# Substitutions in a minibinder against a polymerase beta nucleotidyltransferase domain

The target was a polymerase beta nucleotidyltransferase domain-containing protein from Gammaproteobacteria.

Target sequence: MNDPIINGLISLAQKDNDIAALWLYGSRAKGNFSAESDYDLAVLFNNRIADKLDSRLRPELLAIDWRSSFQNRKLELSILDVNQVMIPLAFNAINGKLLYSNDKGLRMCAEAIICSKAELDFKHNNL

Starting minibinder: SELIAKLMELLMMLIRYAAKTDDPAMRAFVILISDIVERKMRRGNDAELMNAIDFLLEILDDPDGWADKFRKKMEKRKEKKESS

Modelled complex:
Amino acid sequence: MNDPIINGLISLAQKDNDIAALWLYGSRAKGNFSAESDYDLAVLFNNRIADKLDSRLRPELLAIDWRSSFQNRKLELSILDVNQVMIPLAFNAINGKLLYSNDKGLRMCAEAIICSKAELDFKHNNL
Amino acid sequence: SELIAKLMELLMMLIRYAAKTDDPAMRAFVILISDIVERKMRRGNDAELMNAIDFLLEILDDPDGWADKFRKKMEKRKEKKESS
């Protein structure tokens, strides 16, 4: 990938011991984007945080930190936690582009659970 | 959109609550939450909007508790950054 923002995101994920995987989804992953399009990111954390505040803010604070790393006031990015969002969104995210993975077993397990729950969710919505 | 209207309603309730309390931690927390919610509204994704509504409802159930936990978290984040 020749996108310096994507390369920077991969570097940031590599430096964060809590991140097991990073995906790009949305318009940039589909190739339908402009220079001003958002970076829609999804992360898999390698540990679960029990405190509800910490868990809910974790991806949002990460997004704030990552935006500031690029010194680009026009950079729009978002980060979701695949284990905290509604299944249709998590399913869409993991079917994007995998940018980084340092724990294949954990990632494949998380993906399998999301895909399984998505199948059940689609079945209920179609009844 | 109905989801955006609901989200704005809940955010305004939180802002009004913060305006009645003279608490710097509450103000800082509400500023952060407002920024998060505004970004989600710009994106228009229904699933993200529904998740934000759930989050705001949870906060509105105990806003002082959430603000206090946020203050403690930000103090720990400052200490971690200074030590690294």

All structures and binding outcomes described here were computed rather than measured.

## Step 1

Arg43→His in binder helix 2 and Arg77→Asn in helix 4 were predicted to be damaging relative to the starting design. Neither sequence could be placed reliably on the target, so no contacts explained the difference. The start remained the baseline.

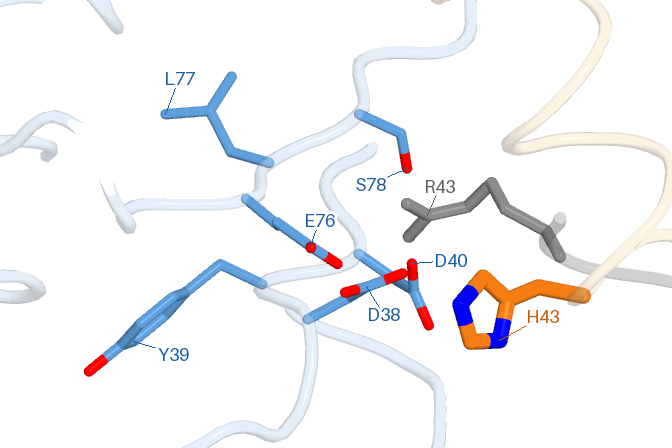
Arg43→His near target Asp40, Glu76 and Ser78, with the old side chain gray, the new one orange and target residues blue. The close-ups each come from a single predicted structure, whose polar contacts are dashed; the discussion ignores those that don't recur across predictions.

## Step 2

With Arg43→Lys in helix 2 and Ala47→Tyr in helix 3, predicted binding was stronger. The binder now had a defined position. Lys43 formed a salt bridge with target Asp40 and a hydrogen bond to Ser78, both on strands, while Tyr47 packed against target Met86 and Pro88. Lysine's compact charged tip may suit that polar site, and an aromatic ring offers far more nonpolar surface than alanine. Both substitutions entered the baseline.

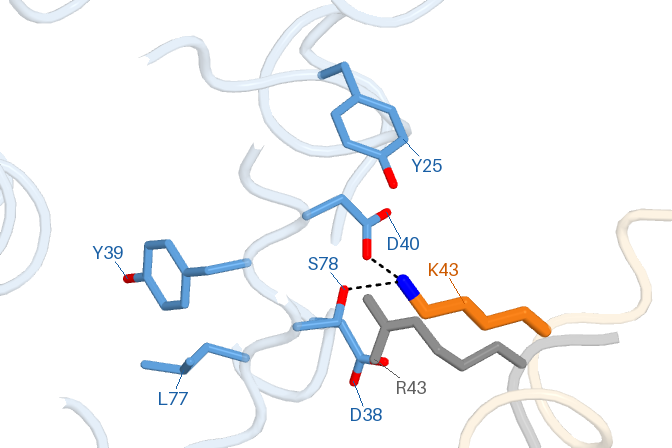
Arg43→Lys beside target Tyr25, Asp40 and Ser78.

## Step 3

Arg39→Glu and Arg42→Asn in helix 2, with Met50→Ser in helix 3, were predicted to be severely damaging. Both arginines had formed salt bridges with target Glu76, Arg39 had also lain against the like-charged target Arg67, and Met50 had packed on target Met86. The variant had no dependable placement, plausibly because it gave up charge pairing and nonpolar packing together.

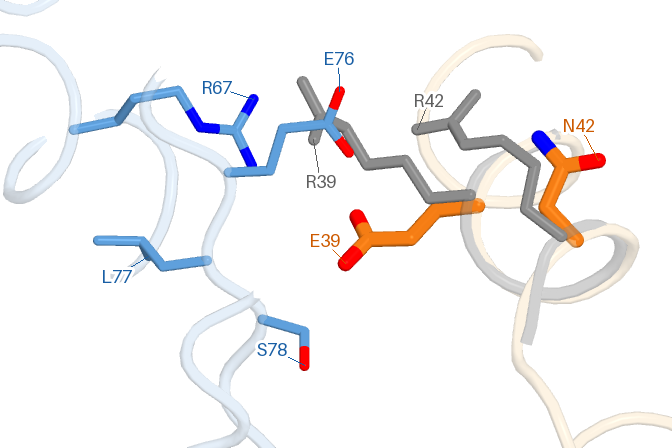
Arg39→Glu and Arg42→Asn near target Arg67 and Glu76.

## Step 4

The design carrying Phe55→Arg in helix 3 and Trp66→Ser in helix 4 was predicted to bind worse. Phe55 had rested on target Arg56, and Trp66 on target Leu53, Arg56 and Leu57. The binder adopted a different pose, with Arg55 against target Leu53 and Leu57 and paired with Asp54, while Ser66 only grazed target Leu61. The new salt bridge apparently did not compensate for taking aromatic rings off this leucine-rich helix.

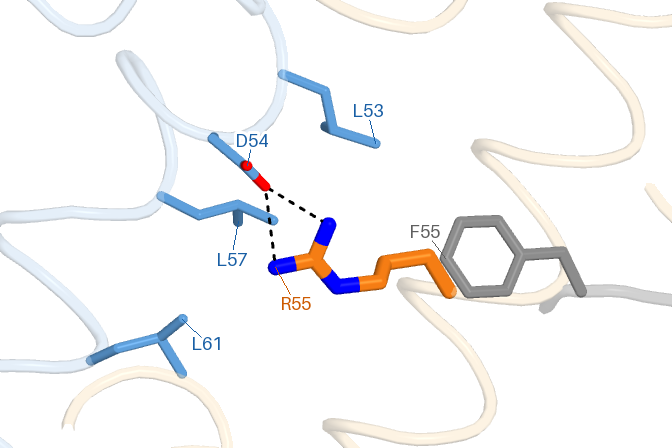
Phe55→Arg near target Leu53, Asp54 and Leu57, with the old binder laid onto the new pose.

## Step 5

After Lys40→Leu in helix 2 and Trp66→Phe in helix 4, predicted binding was sharply reduced. The model no longer settled on a pose. Leucine could not reproduce the salt bridge from Lys40 to target Glu60, and phenylalanine offered a smaller ring to target Leu53, Arg56 and Leu57. Either change could have been responsible.

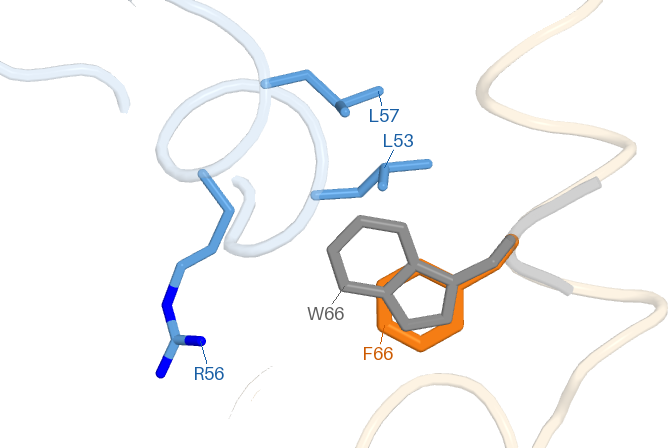
Trp66→Phe beside target Leu53, Arg56 and Leu57.

## Step 6

Arg39→Tyr in helix 2 and Arg77→Met in helix 4 gave weaker predicted binding. These arginines had paired with target Glu76 and Asp65, respectively, and neutral side chains cannot form such salt bridges. The variant's placement was uncertain, so its new contacts were unknown.

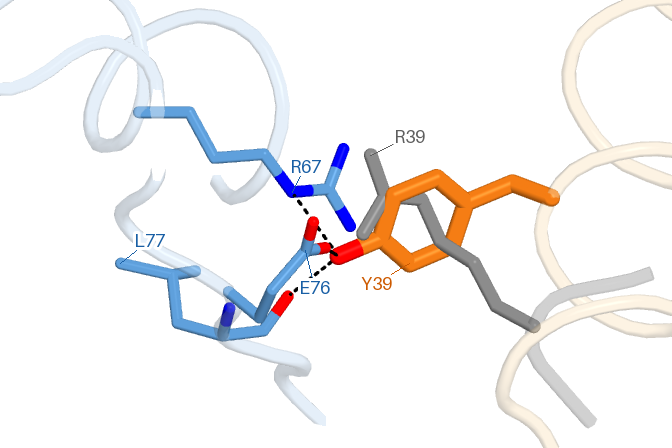
Arg39→Tyr near target Arg67 and Glu76.

## Step 7

Arg39→Lys in helix 2, together with Lys69→Gly and Phe70→Arg in helix 4, was predicted to bind far worse. No reliable pose emerged. Lys69 had packed on target Asp51 and Leu53 and formed a salt bridge with the former, while Phe70 had brushed target Leu57 and Leu61. Position 39 kept its charge, but glycine tends to destabilize helices and arginine is a poor partner for leucines, so helix 4 may have been the problem.

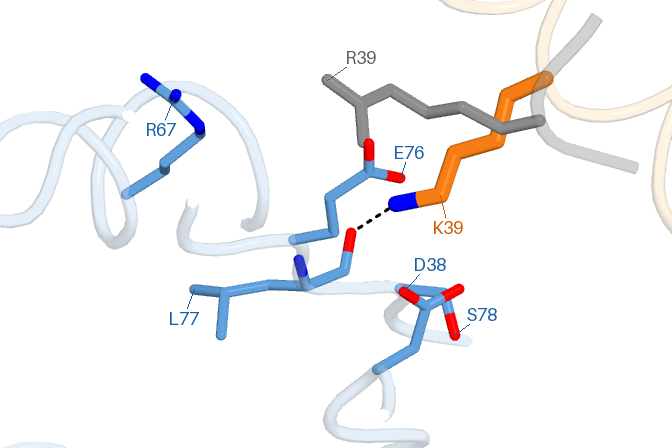
Arg39→Lys near target Asp38, Arg67 and Glu76.

## Step 8

Asn45→Asp in the loop after helix 2, with Trp66→Tyr and Lys73→Leu in helix 4, was predicted to be highly advantageous. Asp45 gained only a glancing contact with target Leu89. Tyr66 kept target Leu53 but gave up Arg56 and Leu57. Leu73 still packed on target Asp54, without the lysine's salt bridge to it or contact with Leu61.

Elsewhere, binder Phe29 reached target Leu53, Leu32 moved from target Ile64 to Leu57, and Lys43 gained a hydrogen bond to target Tyr25. Binder Glu48 lost its bond to that tyrosine, and Lys69 left target Leu53. Since the substituted positions mostly shed contacts, the benefit may have come from better seating of helix 2. All three substitutions joined the baseline.

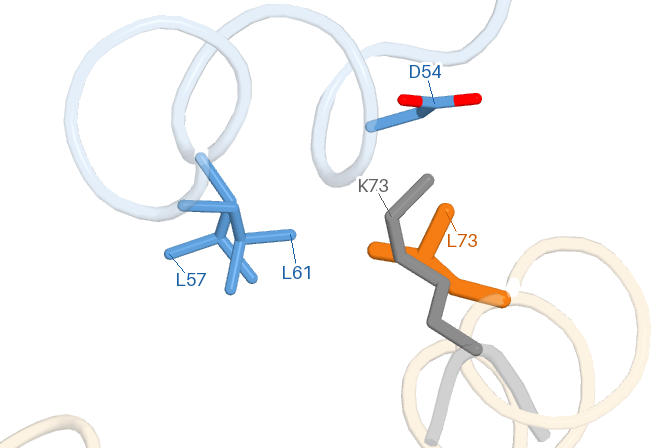
Lys73→Leu near target Asp54, Leu57 and Leu61.

## Step 9

Predicted binding for Phe29→Lys, Phe55→Tyr and Arg77→Lys, in helices 2, 3 and 4 respectively, was much weaker. Phe29 had packed on target Leu53, Phe55 on target Leu53, Arg56 and Leu57, and Arg77 on target Leu61 while pairing with Asp65. The variant lacked a trustworthy pose. Bringing a charge and a hydroxyl to the leucine patch was a plausible cause.

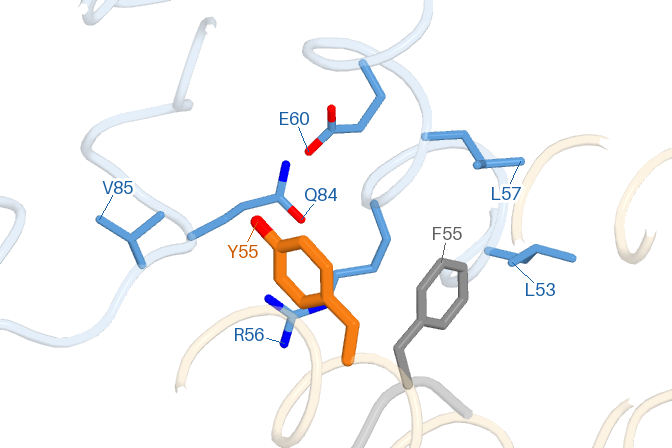
Phe55→Tyr near target Leu53, Arg56 and Leu57.

## Step 10

Lys43→Glu in helix 2 and Phe55→Trp in helix 3 were predicted to be very damaging. Position 43 lost its bonds to target Tyr25, Asp40 and Ser78, and the glutamate sat near the acidic target Asp38 and Glu76, where repulsion would be expected. Trp55 kept target Arg56 and Leu57 but lost Leu53. Binder Asn51 also lost its hydrogen bonding to target Arg56, while Glu58 gained packing on target Lys52.

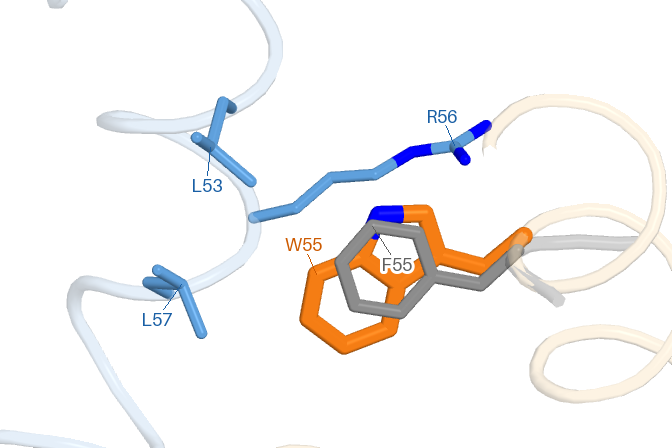
Phe55→Trp beside target Leu53, Arg56 and Leu57.

## Step 11

With Arg27→Ile in helix 2 and Asn51→Met in helix 3, predicted binding was improved. Position 27 made no persistent target contact before or after. Met51 exchanged the asparagine's hydrogen bonding to target Arg56 for packing on Val85 and Met86 in a target loop, and binder Glu48 gained contact with target Leu80. A flexible nonpolar side chain suits that loop, making Met51 the likelier contributor, though it was not tested alone. Both substitutions were carried into the baseline.

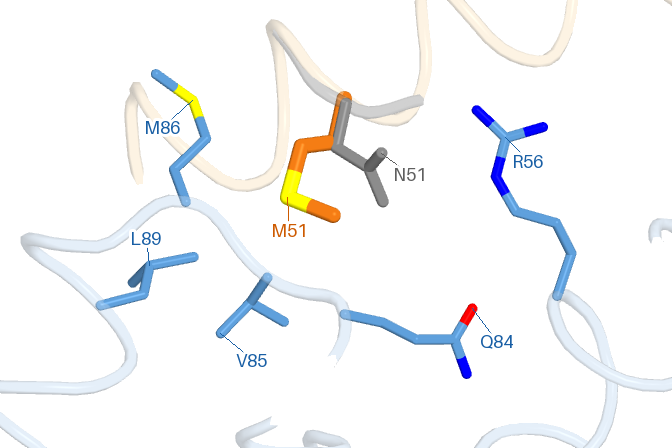
Asn51→Met near target Arg56, Val85 and Met86.

## Step 12

The pair Tyr47→Val in helix 3 and Met74→Leu in helix 4 was predicted to bind worse. Val47 retained target Met86 and Leu89 but no longer reached Pro88, and Leu74 lost the methionine's contact with target Leu61. Binder Glu48 and Met50 also came away from target Leu80 and Met86, respectively. Both replacements were nonpolar, suggesting that reach and shape mattered too.

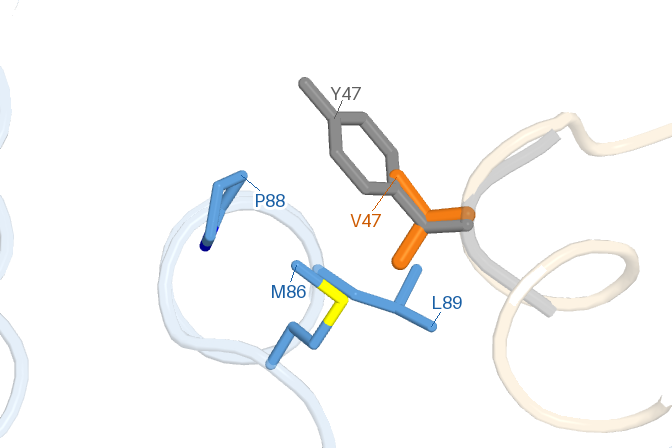
Tyr47→Val beside target Met86, Pro88 and Leu89.

## Step 13

Glu58→Asp in helix 3 and Arg77→Pro in helix 4 left predicted binding essentially unchanged. The shorter acid switched its salt bridge from target Arg56 to Lys52. Pro77 lost the arginine's contacts with target Leu61 and Asp65, which suggested that they were dispensable and that earlier losses involving position 77 owed more to the accompanying substitutions. The baseline was kept.

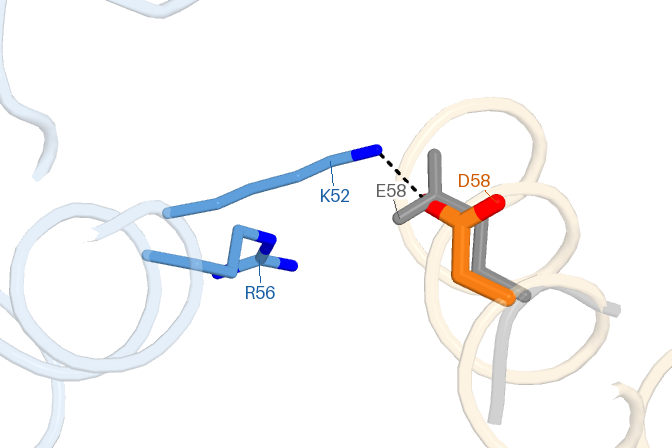
Glu58→Asp between target Lys52 and Arg56.

## Step 14

Met13→Arg in helix 1, Leu32→Phe in helix 2 and Glu58→Asp in helix 3 were predicted to be tolerated. Position 13 stayed clear of the target, and Asp58 again paired with target Lys52. Phe32 added target Ile64 to the leucine's contacts with Leu57 and Leu61. The site seemed to have room for a ring, but without a net gain the baseline stayed.

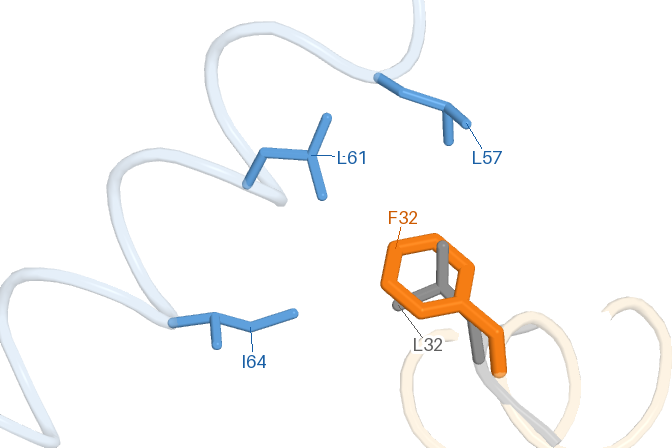
Leu32→Phe beside target Leu57, Leu61 and Ile64.

## Step 15

For Phe29→Gly and Ile36→Lys in helix 2, plus Lys80→Asn in helix 4, predicted binding was greatly reduced. Gly29 lost target Leu53, Asn80 lost a faint contact with target Asp18, and Lys36 formed a salt bridge with target Glu60 where isoleucine had packed.

The pose shifted. Binder Leu32 left target Leu57 and Leu61, Arg39 moved away from target Arg67, and Asp35 approached the like-charged target Glu76. New packing by binder Glu58 on target Arg56 and Tyr66 on target Leu57 apparently could not replace the nonpolar face of helix 2.

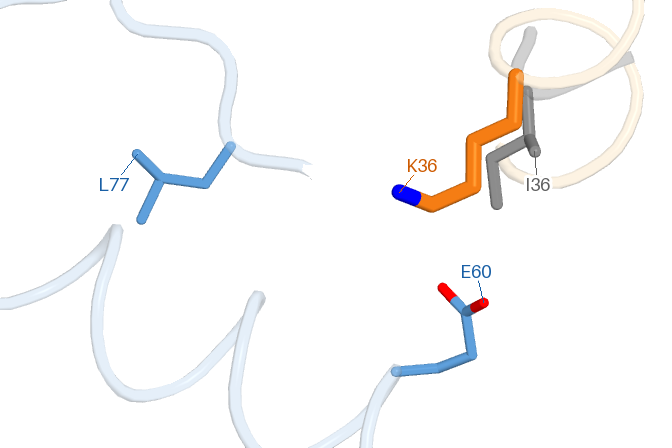
Ile36→Lys near target Glu60 and Leu77, with the old binder laid onto the new pose.

## Step 16

Arg39→Glu in helix 2, with Leu73→Lys and Arg77→Ala in helix 4, gave far weaker predicted binding. Glu39 lost the arginine's salt bridge and faced the negative charges of target Asp38 and Glu76. Ala77 made no lasting contact, and binder Phe70 left target Leu57. Salt bridges formed from binder Lys73 to target Asp54, binder Arg42 to target Asp38, and binder Asp54 to target Arg56, but did not rescue the design. Charge reversal at position 39 was a likely contributor.

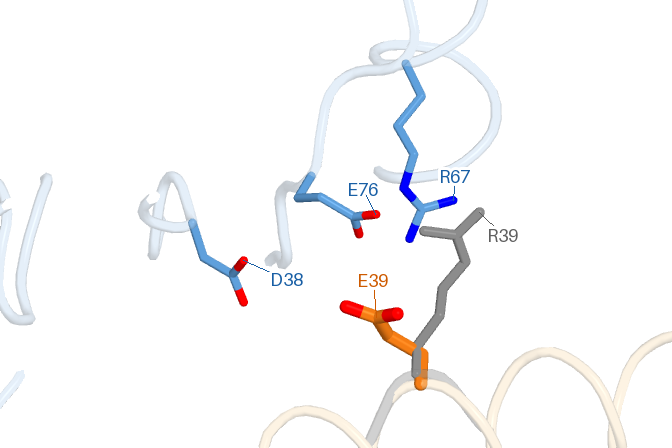
Arg39→Glu near target Asp38, Arg67 and Glu76.

## Step 17

Asp45→Glu in the loop and Glu58→Gln in helix 3 were predicted to be tolerated, with no clear change. Position 45 still only skimmed target Leu89. Gln58 lost the salt bridge to target Arg56, suggesting that this pairing contributed little. Neither substitution was adopted.

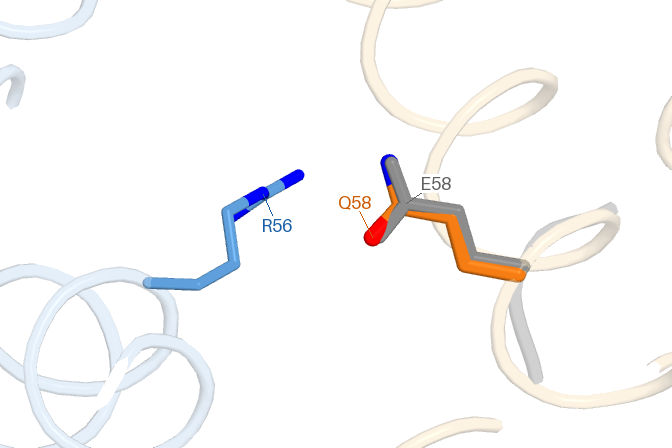
Glu58→Gln beside target Arg56.

## What the predictions favor

The best design was the baseline from step 11, carrying Arg27→Ile, Arg43→Lys, Asn45→Asp, Ala47→Tyr, Asn51→Met, Trp66→Tyr and Lys73→Leu. It had a confidently modelled interface and was predicted to bind far better than the start.

Final minibinder: SELIAKLMELLMMLIRYAAKTDDPAMIAFVILISDIVERKMRKGDDYELMMAIDFLLEILDDPDGYADKFRKLMEKRKEKKESS

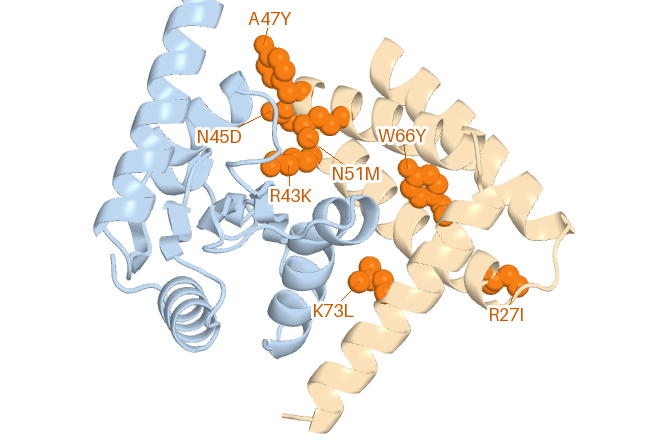
The whole final complex, with the target pale blue, the binder pale orange and side chains that differ from the start as orange spheres.

Because substitutions were always combined, preferences at individual positions remain inferences.

The predictions favor nonpolar cover for two target surfaces. The helix bearing Leu53, Leu57 and Leu61 was met by binder Phe29, Leu32 or Phe32, Phe55, Tyr66, Phe70 and Met74, with Ile36 and Leu73 packing alongside. The patch formed by target Val85, Met86, Pro88 and Leu89 was met by binder Tyr47, Met50 and Met51.

They also favor positive charge on helix 2: Arg39 and Arg42 toward target Glu76, Lys40 toward target Glu60, and Lys43 toward target Asp40, with hydrogen bonds to Tyr25 and Ser78. Binder positions 13, 45, 58 and 77 appeared more permissive.

The models argue against acids at binder positions 39 and 43, small or charged replacements at 29, 36, 66 and 70, replacing Phe55 even with another aromatic, shortening Tyr47, and trading nonpolar packing for extra salt bridges.